The target is the Saccharomyces cerevisiae protein PET54: MKASSKAIKLVLDHLKSTGRVLGSVESGNSATISEKTASVNKQQQLQEKKPSVLQYRSYNPYLVKEDFLSILPENLYKKRGQFTNELDFQLMKVRDPKYFQFKDQYYLFFNDYNSLTEYIKLTKHSRINKIRVKMTPLAQPLPTLLTKLQRYSKNLYNAFRSSEQYFEGLNEKVDVSGEFTTNQLRSILDSVEEIENKSVLVWNIPTKLRSHDILNYFWFYNIRSSFKIYWDDEMKRNLRFISFENSHDAYRFKRNYHGLLAKELLTLSEKGDAADYSLEMDDSKILIEHLSE

The starting design is a helical minibinder of 102 residues: SDEVRELLEMARFLLYYAMWLISYAEELADQGDYEEAIEFFNEALEILEKALDLLDQARKKAEELGDPSLAEKIRDEMKEAREQLELAEERIQRAEQKLKEK

Structure prediction before any mutation:
């Protein structure tokens, strides 16, 4: 089914080499990107169908695949450690392509449309956390979906490498030339998952801690990249992206520091007399989201 | 316009931050740390109210600019955010009741 790892690498390299999409206008640029590549993609779009993807909207960022499996009838769910191939799906948390924040929705990627339709029928009256489930087939054509995911994948890959690559890549165009297939979709999802497993978003690291301070203090975690991806001086809130060489260190970092008071991190890092600034943040806790959770 | 876009972007970041605060508070409540959980639920309410204010400002600007479809979309986001605020208030009441039972 899946192309070799060399073919997967070639797809990712192609996305990087052709990325000239301006990331700062992502909502509008999806339509613009489609228009600029329309001549290349029209033949594929004219014959293509909707992707086999369900959309589920929820503010709850902690839903996992088990939450979507547990609402199936008990006889389909009872196979311990296994789920039938007929209703198998890949779950994705939909994230903002610029800031990687959860977009209040999940995609369920099915193998075919019949499986998608059957899942809707079987869960039509189900509830997750007391909320009536409303699963909606994604209306977008496959090329439009691939373009959106390629933009996300490129931004995430660039952030994983360095802040410089991330910020430079935001203005680069995403070239979507080539075939649009479900195999490409799965290749993108697998590559994204690999990077997400090694990445975290962190709220409230004190702004006095620059990237080199983070690397020096956390030397034991094999951090690859660390930078502020968003900050708001008025609310005194910031969001930092941190990537690791392996998923074990990303998980371990969250385990050890999620919920730590921000002022305690300043003390542990041996930053000097920054008491005035740290007092402005002294009640804030460091909150960590592992991107693969 | 740029002003509406900026207001929406800030509001959405605050909504996301509030959801993370609620999630952390729920973890604390599950562990029995109800006093601390209530603190984070209350911070989340404050952030949600600020986000709703920003969304309302964005809605008004969209109406002034003659974009009623955008204004309607923003109203839908405000409705969803209010639902989250109500849920957080319910969680506070539950945590306070549990704290009294201790």
């Amino acid at each position: 089914m899946k192309a070799s790892s060399k073919a997967i690498k070639l797809v990712l390299d192609h996305l990087k080499s052709t990325g000239r999409v301006l990331g700062s206008v992502e909502s509008g640029n999806s339509a613009t990107i489609s228009e600029k590549t329309a001549s290349v993609n029209k033949q594929q779009q004219l014959q293509e169908k909707k992707p086999s993807v369900l959309q589920y909207r929820s503010y709850n960022p902690y839903l996992v695949k088990e939450d979507f499996l547990s609402i199936l009838p008990e006889n389909l769910y009872k196979k311990r450690g296994q789920f039938t191939n007929e209703l198998d799906f890949q779950l994705m948390k939909v994230r903002d392509p610029k800031y990687f924040q959860f977009k209040d929705q999940y995609y369920l990627f099915f193998n075919d449309y019949n499986s998608l339709t059957e899942y809707i029928k079987l869960t039509k009256h189900s509830r997750i956390n007391k909320i009536r489930v409303k699963m909606t087939p994604l209306a977008q054509p496959l090329p439009t979906l691939l373009t959106k995911l390629q933009r996300y994948s490129k931004n995430l890959y660039n952030a994983f490498r360095s802040s410089e690559q991330y910020f430079e890549g935001l203005n680069e165009k995403v070239d979507v030339s080539g075939e649009f297939t479900t195999n490409q979709l799965r290749s993108i999802l697998d590559s994204v998952e690999e990077i997400e497993n090694k990445s975290v978003l962190v709220w409230n690291i004190p702004t006095k801690l620059r990237s080199h301070d983070i690397l020096n203090y956390f030397w034991f975690y094999n951090i690859r990249s660390s930078f502020k991806i968003y900050w708001d001086d008025e609310m005194k809130r910031n969001l930092r992206f941190i990537s690791f060489e392996n998923s074990h260190d990303a998980y371990r970092f969250k385990r050890n520091y999620h919920g730590l008071l921000a002022k305690e991190l300043l003390t542990l890092s041996e930053k000097g007399d920054a008491a005035d600034y740290s007092l402005e943040m002294d009640d804030s806790k460091i909150l960590i989201e592992h991107l693969s959770e | 316009s740029d002003e509406v876009r900026e207001l929406l972007e800030m509001a959405r970041f605050l909504l996301y931050y509030a959801m993370w605060l609620i999630s952390y508070a729920e973890e604390l409540a599950d562990q029995g740390d109800y006093e601390e959980a209530i603190e984070f639920f209350n911070e989340a309410l404050e952030i949600l109210e600020k986000a709703l204010d920003l969304l309302d400002q964005a809605r008004k600007k969209a109406e002034e600019l003659g974009d009623p479809s955008l204004a309607e979309k923003i109203r839908d986001e405000m409705k969803e955010a209010r639902e989250q605020l109500e849920l957080a208030e319910e969680r506070i009441q539950r945590a306070e009741q549990k704290l009294k039972e201790k």

The site on PET54 combines strands and loops. The strands present hydrophobic side chains such as W203, Y230 and L287, along with the charged D232, R237 and E289. The loops add aromatic residues, including Y59 and Y62, and further charges, including D104, E234 and K285.

All structures and outcomes here are computed predictions, and none has been confirmed by experiment. Each step makes one or more substitutions in the baseline, the best design so far. The first baseline is the starting design, which has no reliably predicted position on the target.

## Step 1: Position 80

Changing E to H at position 80, in helix 3, leaves the ranking essentially unchanged. The histidine lies against target Y59, but this contact brings no evident advantage, and the baseline keeps E80.

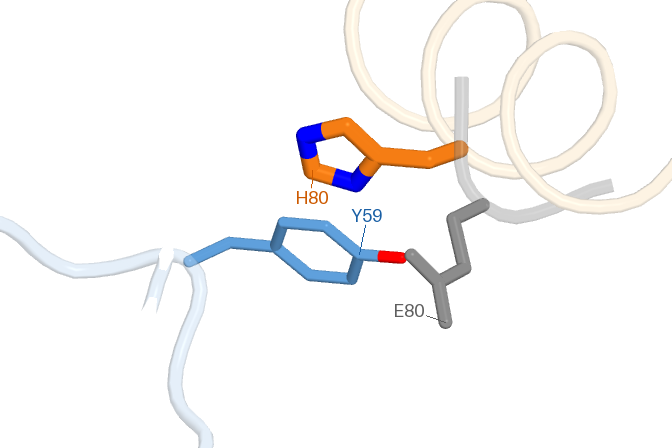
E to H at position 80 is shown beside target Y59, with the old side chain gray, the new one orange and the target's residues blue. These views use one predicted model apiece and draw its polar contacts as dashes; the discussion ignores those that don't recur across predictions.

## Step 2: Positions 16 and 17

Y to N at position 16, with Y to V at position 17, is computed to be unfavorable. Both substitutions remove aromatic surface from helix 1, but neither this variant nor the baseline is placed reliably enough for contacts to explain the result. Both tyrosines stay.

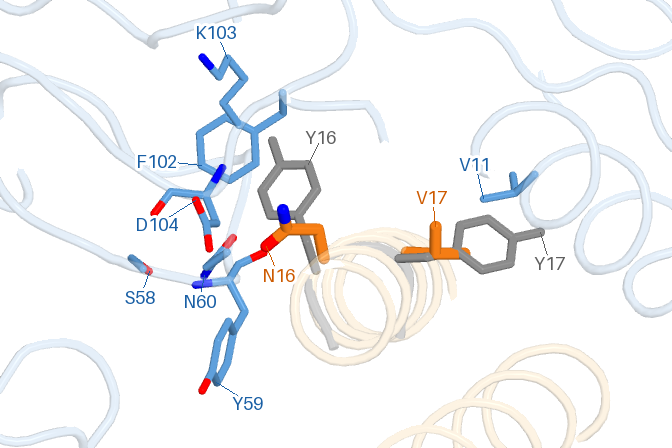
Y to N at position 16 and Y to V at position 17 appear near target Y59, F102 and D104, with the old binder overlaid on the new pose.

## Step 3: Positions 50 and 84

The variant with K to F at position 50 and Q to K at position 84 ranks lower. Helix 2 trades a positive charge for a ring, and helix 3 gains a positive charge. The binding mode remains uncertain, so neither substitution can be blamed, and both are dropped.

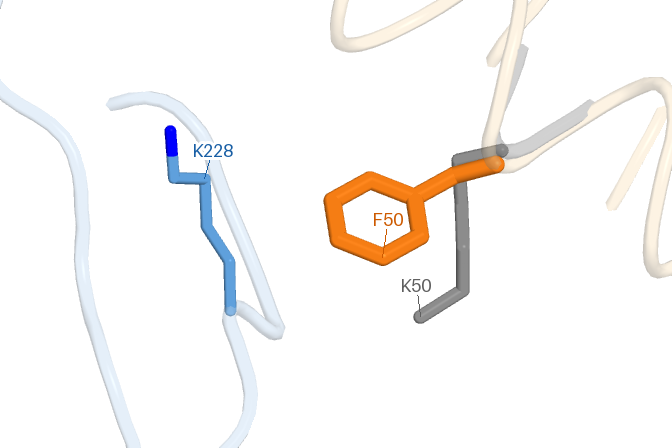
K to F at position 50 appears near target K228, with the old binder overlaid on the new pose.

## Step 4: Positions 39 and 84

Together, E to R at position 39 and Q to R at position 84 are computed to be favorable. The binder now has a defined pose, in which its R84 rests on target Y59 and forms a salt bridge with target D104. Arginine suits such a spot because its flat, charged end can meet both a ring and a carboxylate.

Binder R39, in helix 2, sits near the like charge of target K285. Although R84 has the more attractive contacts, the gain belongs to the pair, and both enter the baseline.

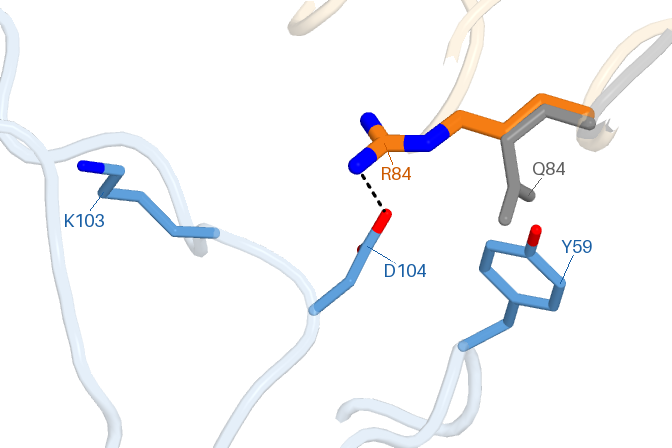
Q to R at position 84 appears with target Y59, K103 and D104, with the old binder overlaid on the new pose.

## Step 5: Positions 21 and 39

L to N at position 21, combined with R to E at position 39, ranks lower. In the baseline, L21 of helix 1 grazes target L287, a hydrophobic neighbor that would suit asparagine less well. Glutamate might be expected to complement target K285, yet the variant has no dependable pose. The baseline stands.

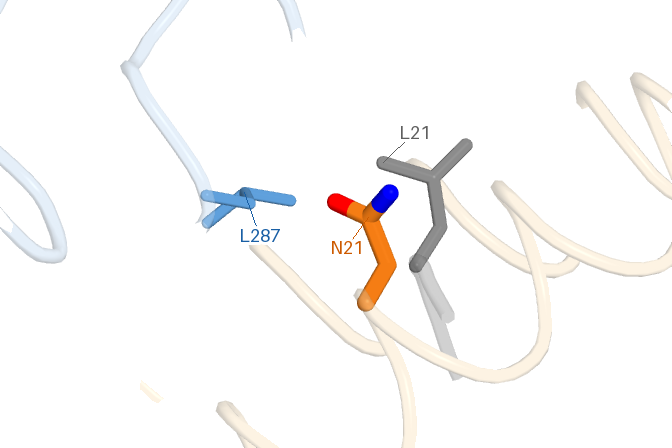
L to N at position 21 is shown beside target L287.

## Step 6: Positions 17 and 39

With Y to W at position 17 and R to E at position 39, the design ranks far lower. Baseline Y17 lies against target W203 and R237 and hydrogen bonds to target N204 and R237. Tryptophan is bulkier and lacks the hydroxyl, so it may not fit this arrangement. The variant cannot be placed with confidence and is set aside.

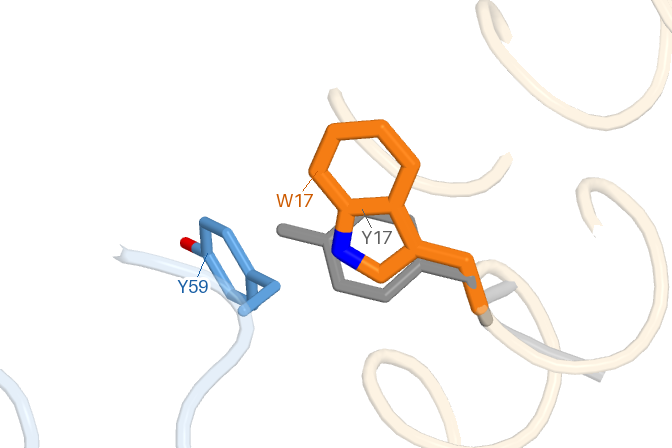
Y to W at position 17 appears near target Y59, with the old binder overlaid on the new pose.

## Step 7: Positions 39 and 43

Pairing R to E at position 39 with E to V at position 43 is computed to be strongly unfavorable. Baseline E43, in helix 2, forms a salt bridge with target R237, the same arginine that binder Y17 contacts. Valine cannot supply that charge, which may help explain why the pose becomes uncertain. Neither substitution is kept.

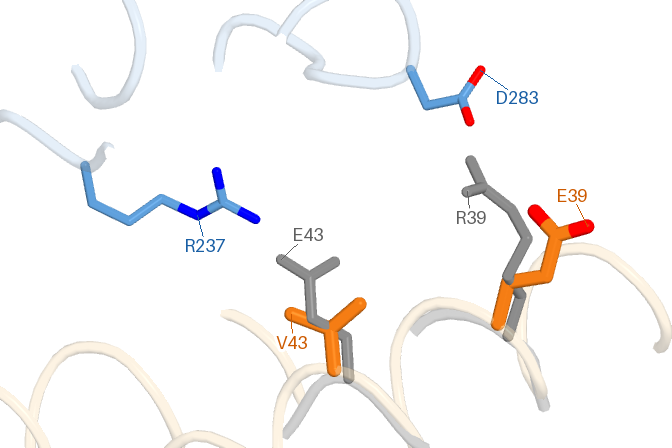
E to V at position 43 and R to E at position 39 are shown with target R237 and D283.

## Step 8: Positions 17 and 39

Y to H at position 17, alongside R to E at position 39, ranks far below the baseline. Histidine can hydrogen bond, but it may be too short to reproduce tyrosine's links to target N204 and R237. No reliable pose emerges, and the baseline is unchanged.

Steps 5 through 8 all restore binder E39, so their losses could reflect that shared substitution, its partners, or both.

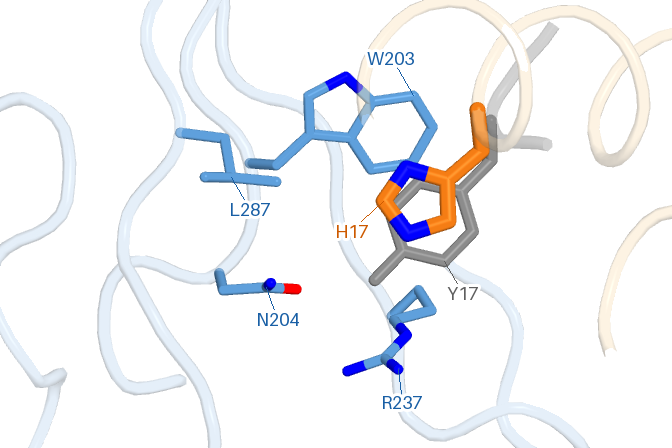
Y to H at position 17 is shown among target W203, N204, R237 and L287.

## Step 9: Position 40

On its own, F to L at position 40 is computed to be favorable. The phenylalanine in helix 2 presses against target K285, whereas leucine makes only light contact. A smaller side chain may be easier to accommodate here, though the contacts do not establish why. L40 joins the baseline.

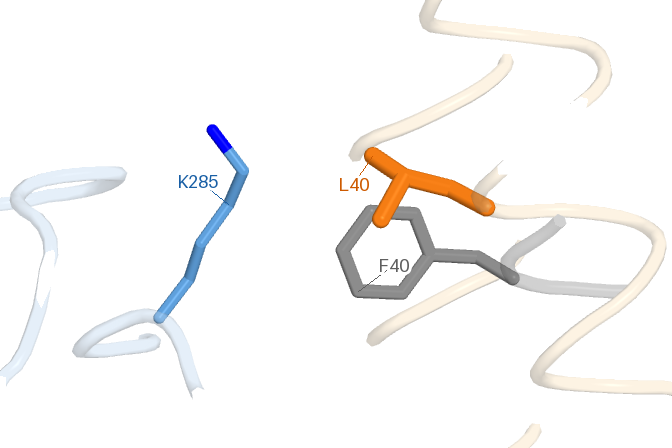
F to L at position 40 is shown beside target K285.

## Step 10: Positions 10 and 23

Substituting M to Q at position 10 and S to P at position 23 gives a design that ranks lower. Binder M10 contacts target D232, while glutamine only brushes target Y230. Proline keeps serine's contact with target Y62 and adds target P61, but it lacks a backbone amide hydrogen and may distort helix 1.

Contacts shift along that helix. Binder Y16 gains a hydrogen bond to target D96, while binder Y17 and W20 lose theirs to target N204 and E289, respectively. The pair is not carried forward.

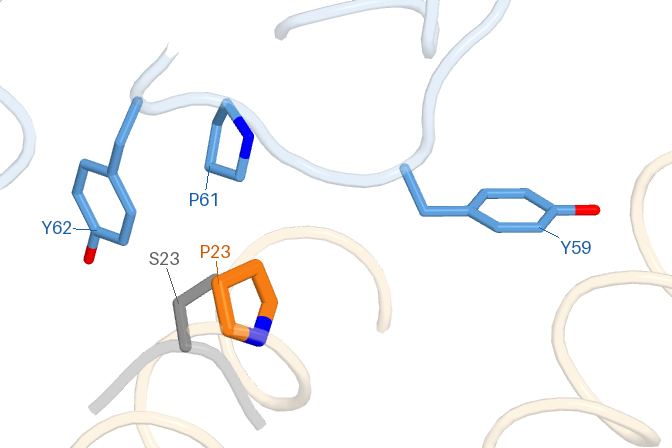
S to P at position 23 is shown with target Y59, P61 and Y62.

## Step 11: Positions 10 and 23

M to R at position 10, together with S to R at position 23, ranks far higher. Where methionine simply lies against target D232, binder R10 forms salt bridges with target D232 and E234. In place of serine's contact with target Y62, binder R23 hydrogen bonds to the backbone of target Y59, rests on target P61 and pairs with target D104.

Long, positive side chains plausibly suit these two acidic regions, although their separate contributions are unknown. Both pass into the baseline.

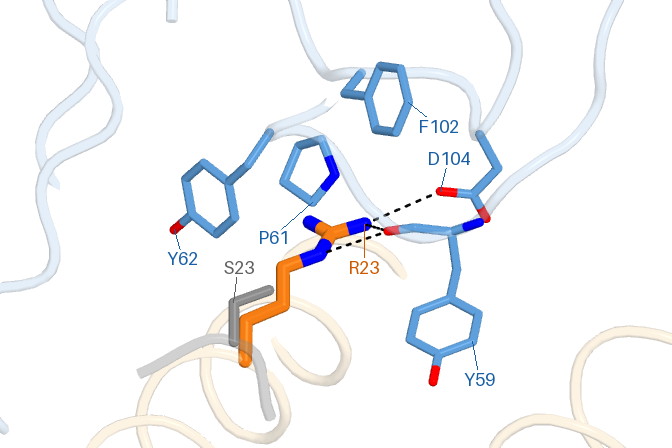
S to R at position 23 is shown with target Y59, P61, Y62, F102 and D104.

## Step 12: Position 24

Y to L at position 24 is computed to be roughly neutral. Leucine preserves this helix 1 position's contacts with target G259, K285 and L287 but loses target H258. The ring therefore seems dispensable, but with no clear gain the baseline retains Y24.

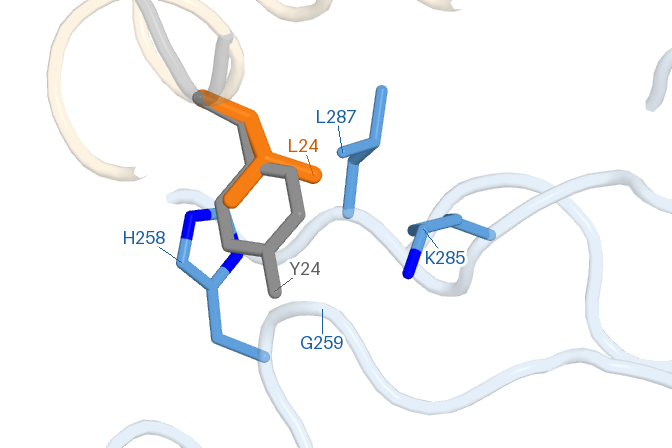
Y to L at position 24 appears with target H258, G259, K285 and L287, with the old binder overlaid on the new pose.

## Step 13: Position 20

The substitution W to L at position 20 probably ranks lower. Tryptophan, in helix 1, contacts target Y62 and E289 and donates a hydrogen bond to the latter. Leucine only skims target W203, L287 and E289, and binder E27 also loses its hydrogen bond to target Y62. Reduced reach and lost polar contacts could account for the likely decline. W20 stays.

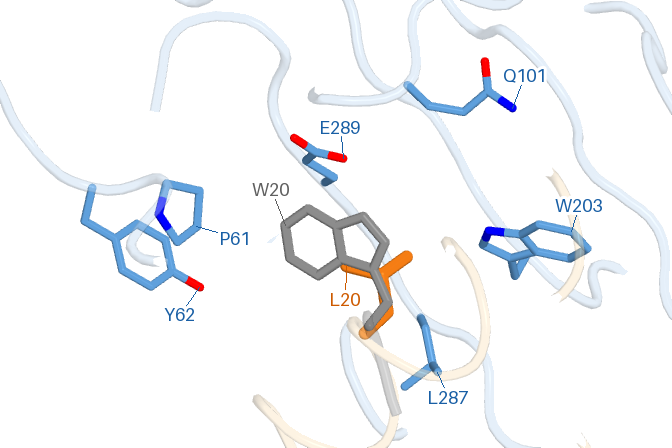
W to L at position 20 is shown with target residues including Y62, W203, L287 and E289.

## Step 14: Positions 13 and 50

F to L at position 13, with K to N at position 50, is computed to be slightly favorable. Leucine in helix 1 keeps contact with target Y99 and Y230 but gives up target W203 and L239. Asparagine stays against target M235 without lysine's salt bridge to target E234.

Elsewhere, binder Y17 gains contact with target L287 and binder I47 with target M235, while binder R23 loses its salt bridge to target D104. Repacking may offset the losses, but the contacts do not clearly explain the small gain. Both substitutions are kept.

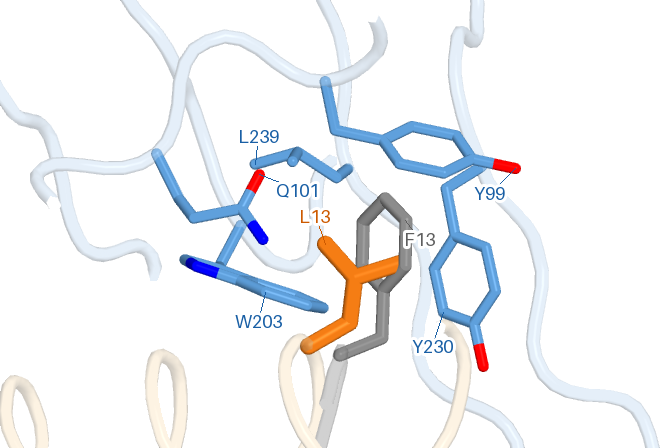
F to L at position 13 is shown with target Y99, Q101, W203, Y230 and L239.

## What PET54 wants from a binder

The best design overall comes from step 14 and ranks far higher than the start, with a confidently predicted interface. It carries R10, L13, R23, R39, L40, N50 and R84 as its substituted residues: SDEVRELLERARLLLYYAMWLIRYAEELADQGDYEEAIRLFNEALEILENALDLLDQARKKAEELGDPSLAEKIRDEMKEARERLELAEERIQRAEQKLKEK

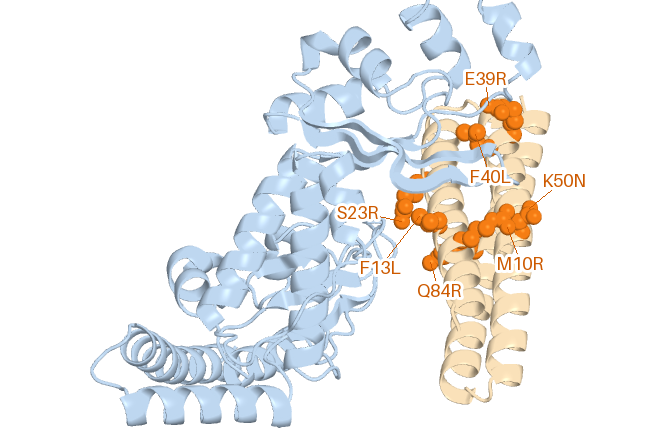
The whole final complex shows the target in pale blue, the binder in pale orange and the side chains that differ from the start as orange spheres.

The predictions favor a helix 1 face built on aromatic residues that also hydrogen bond: binder Y17 to target N204 and R237, and binder Y16 and W20 to target E289. Leucine appears sufficient for packing at binder positions 13, 21 and 24, and it ranks above phenylalanine at 40.

Around this center, the favored design mostly complements the target's charges. Binder R10 meets target D232 and E234, binder R84 meets target D104, and binder R23 reaches the backbone of target Y59. Binder E9, E36 and E43 pair with target K98, K285 and R237, respectively. Binder R39 hydrogen bonds to the backbone of target D283, so its nearness to target K285 is not sufficient reason to reverse its charge.

The predictions disfavor designs with proline at binder position 23, a replacement for binder Y17, asparagine at 21, valine at 43 or a return to glutamate at 39, though each warning rests on paired substitutions. Shrinking binder W20 to leucine is probably also best avoided.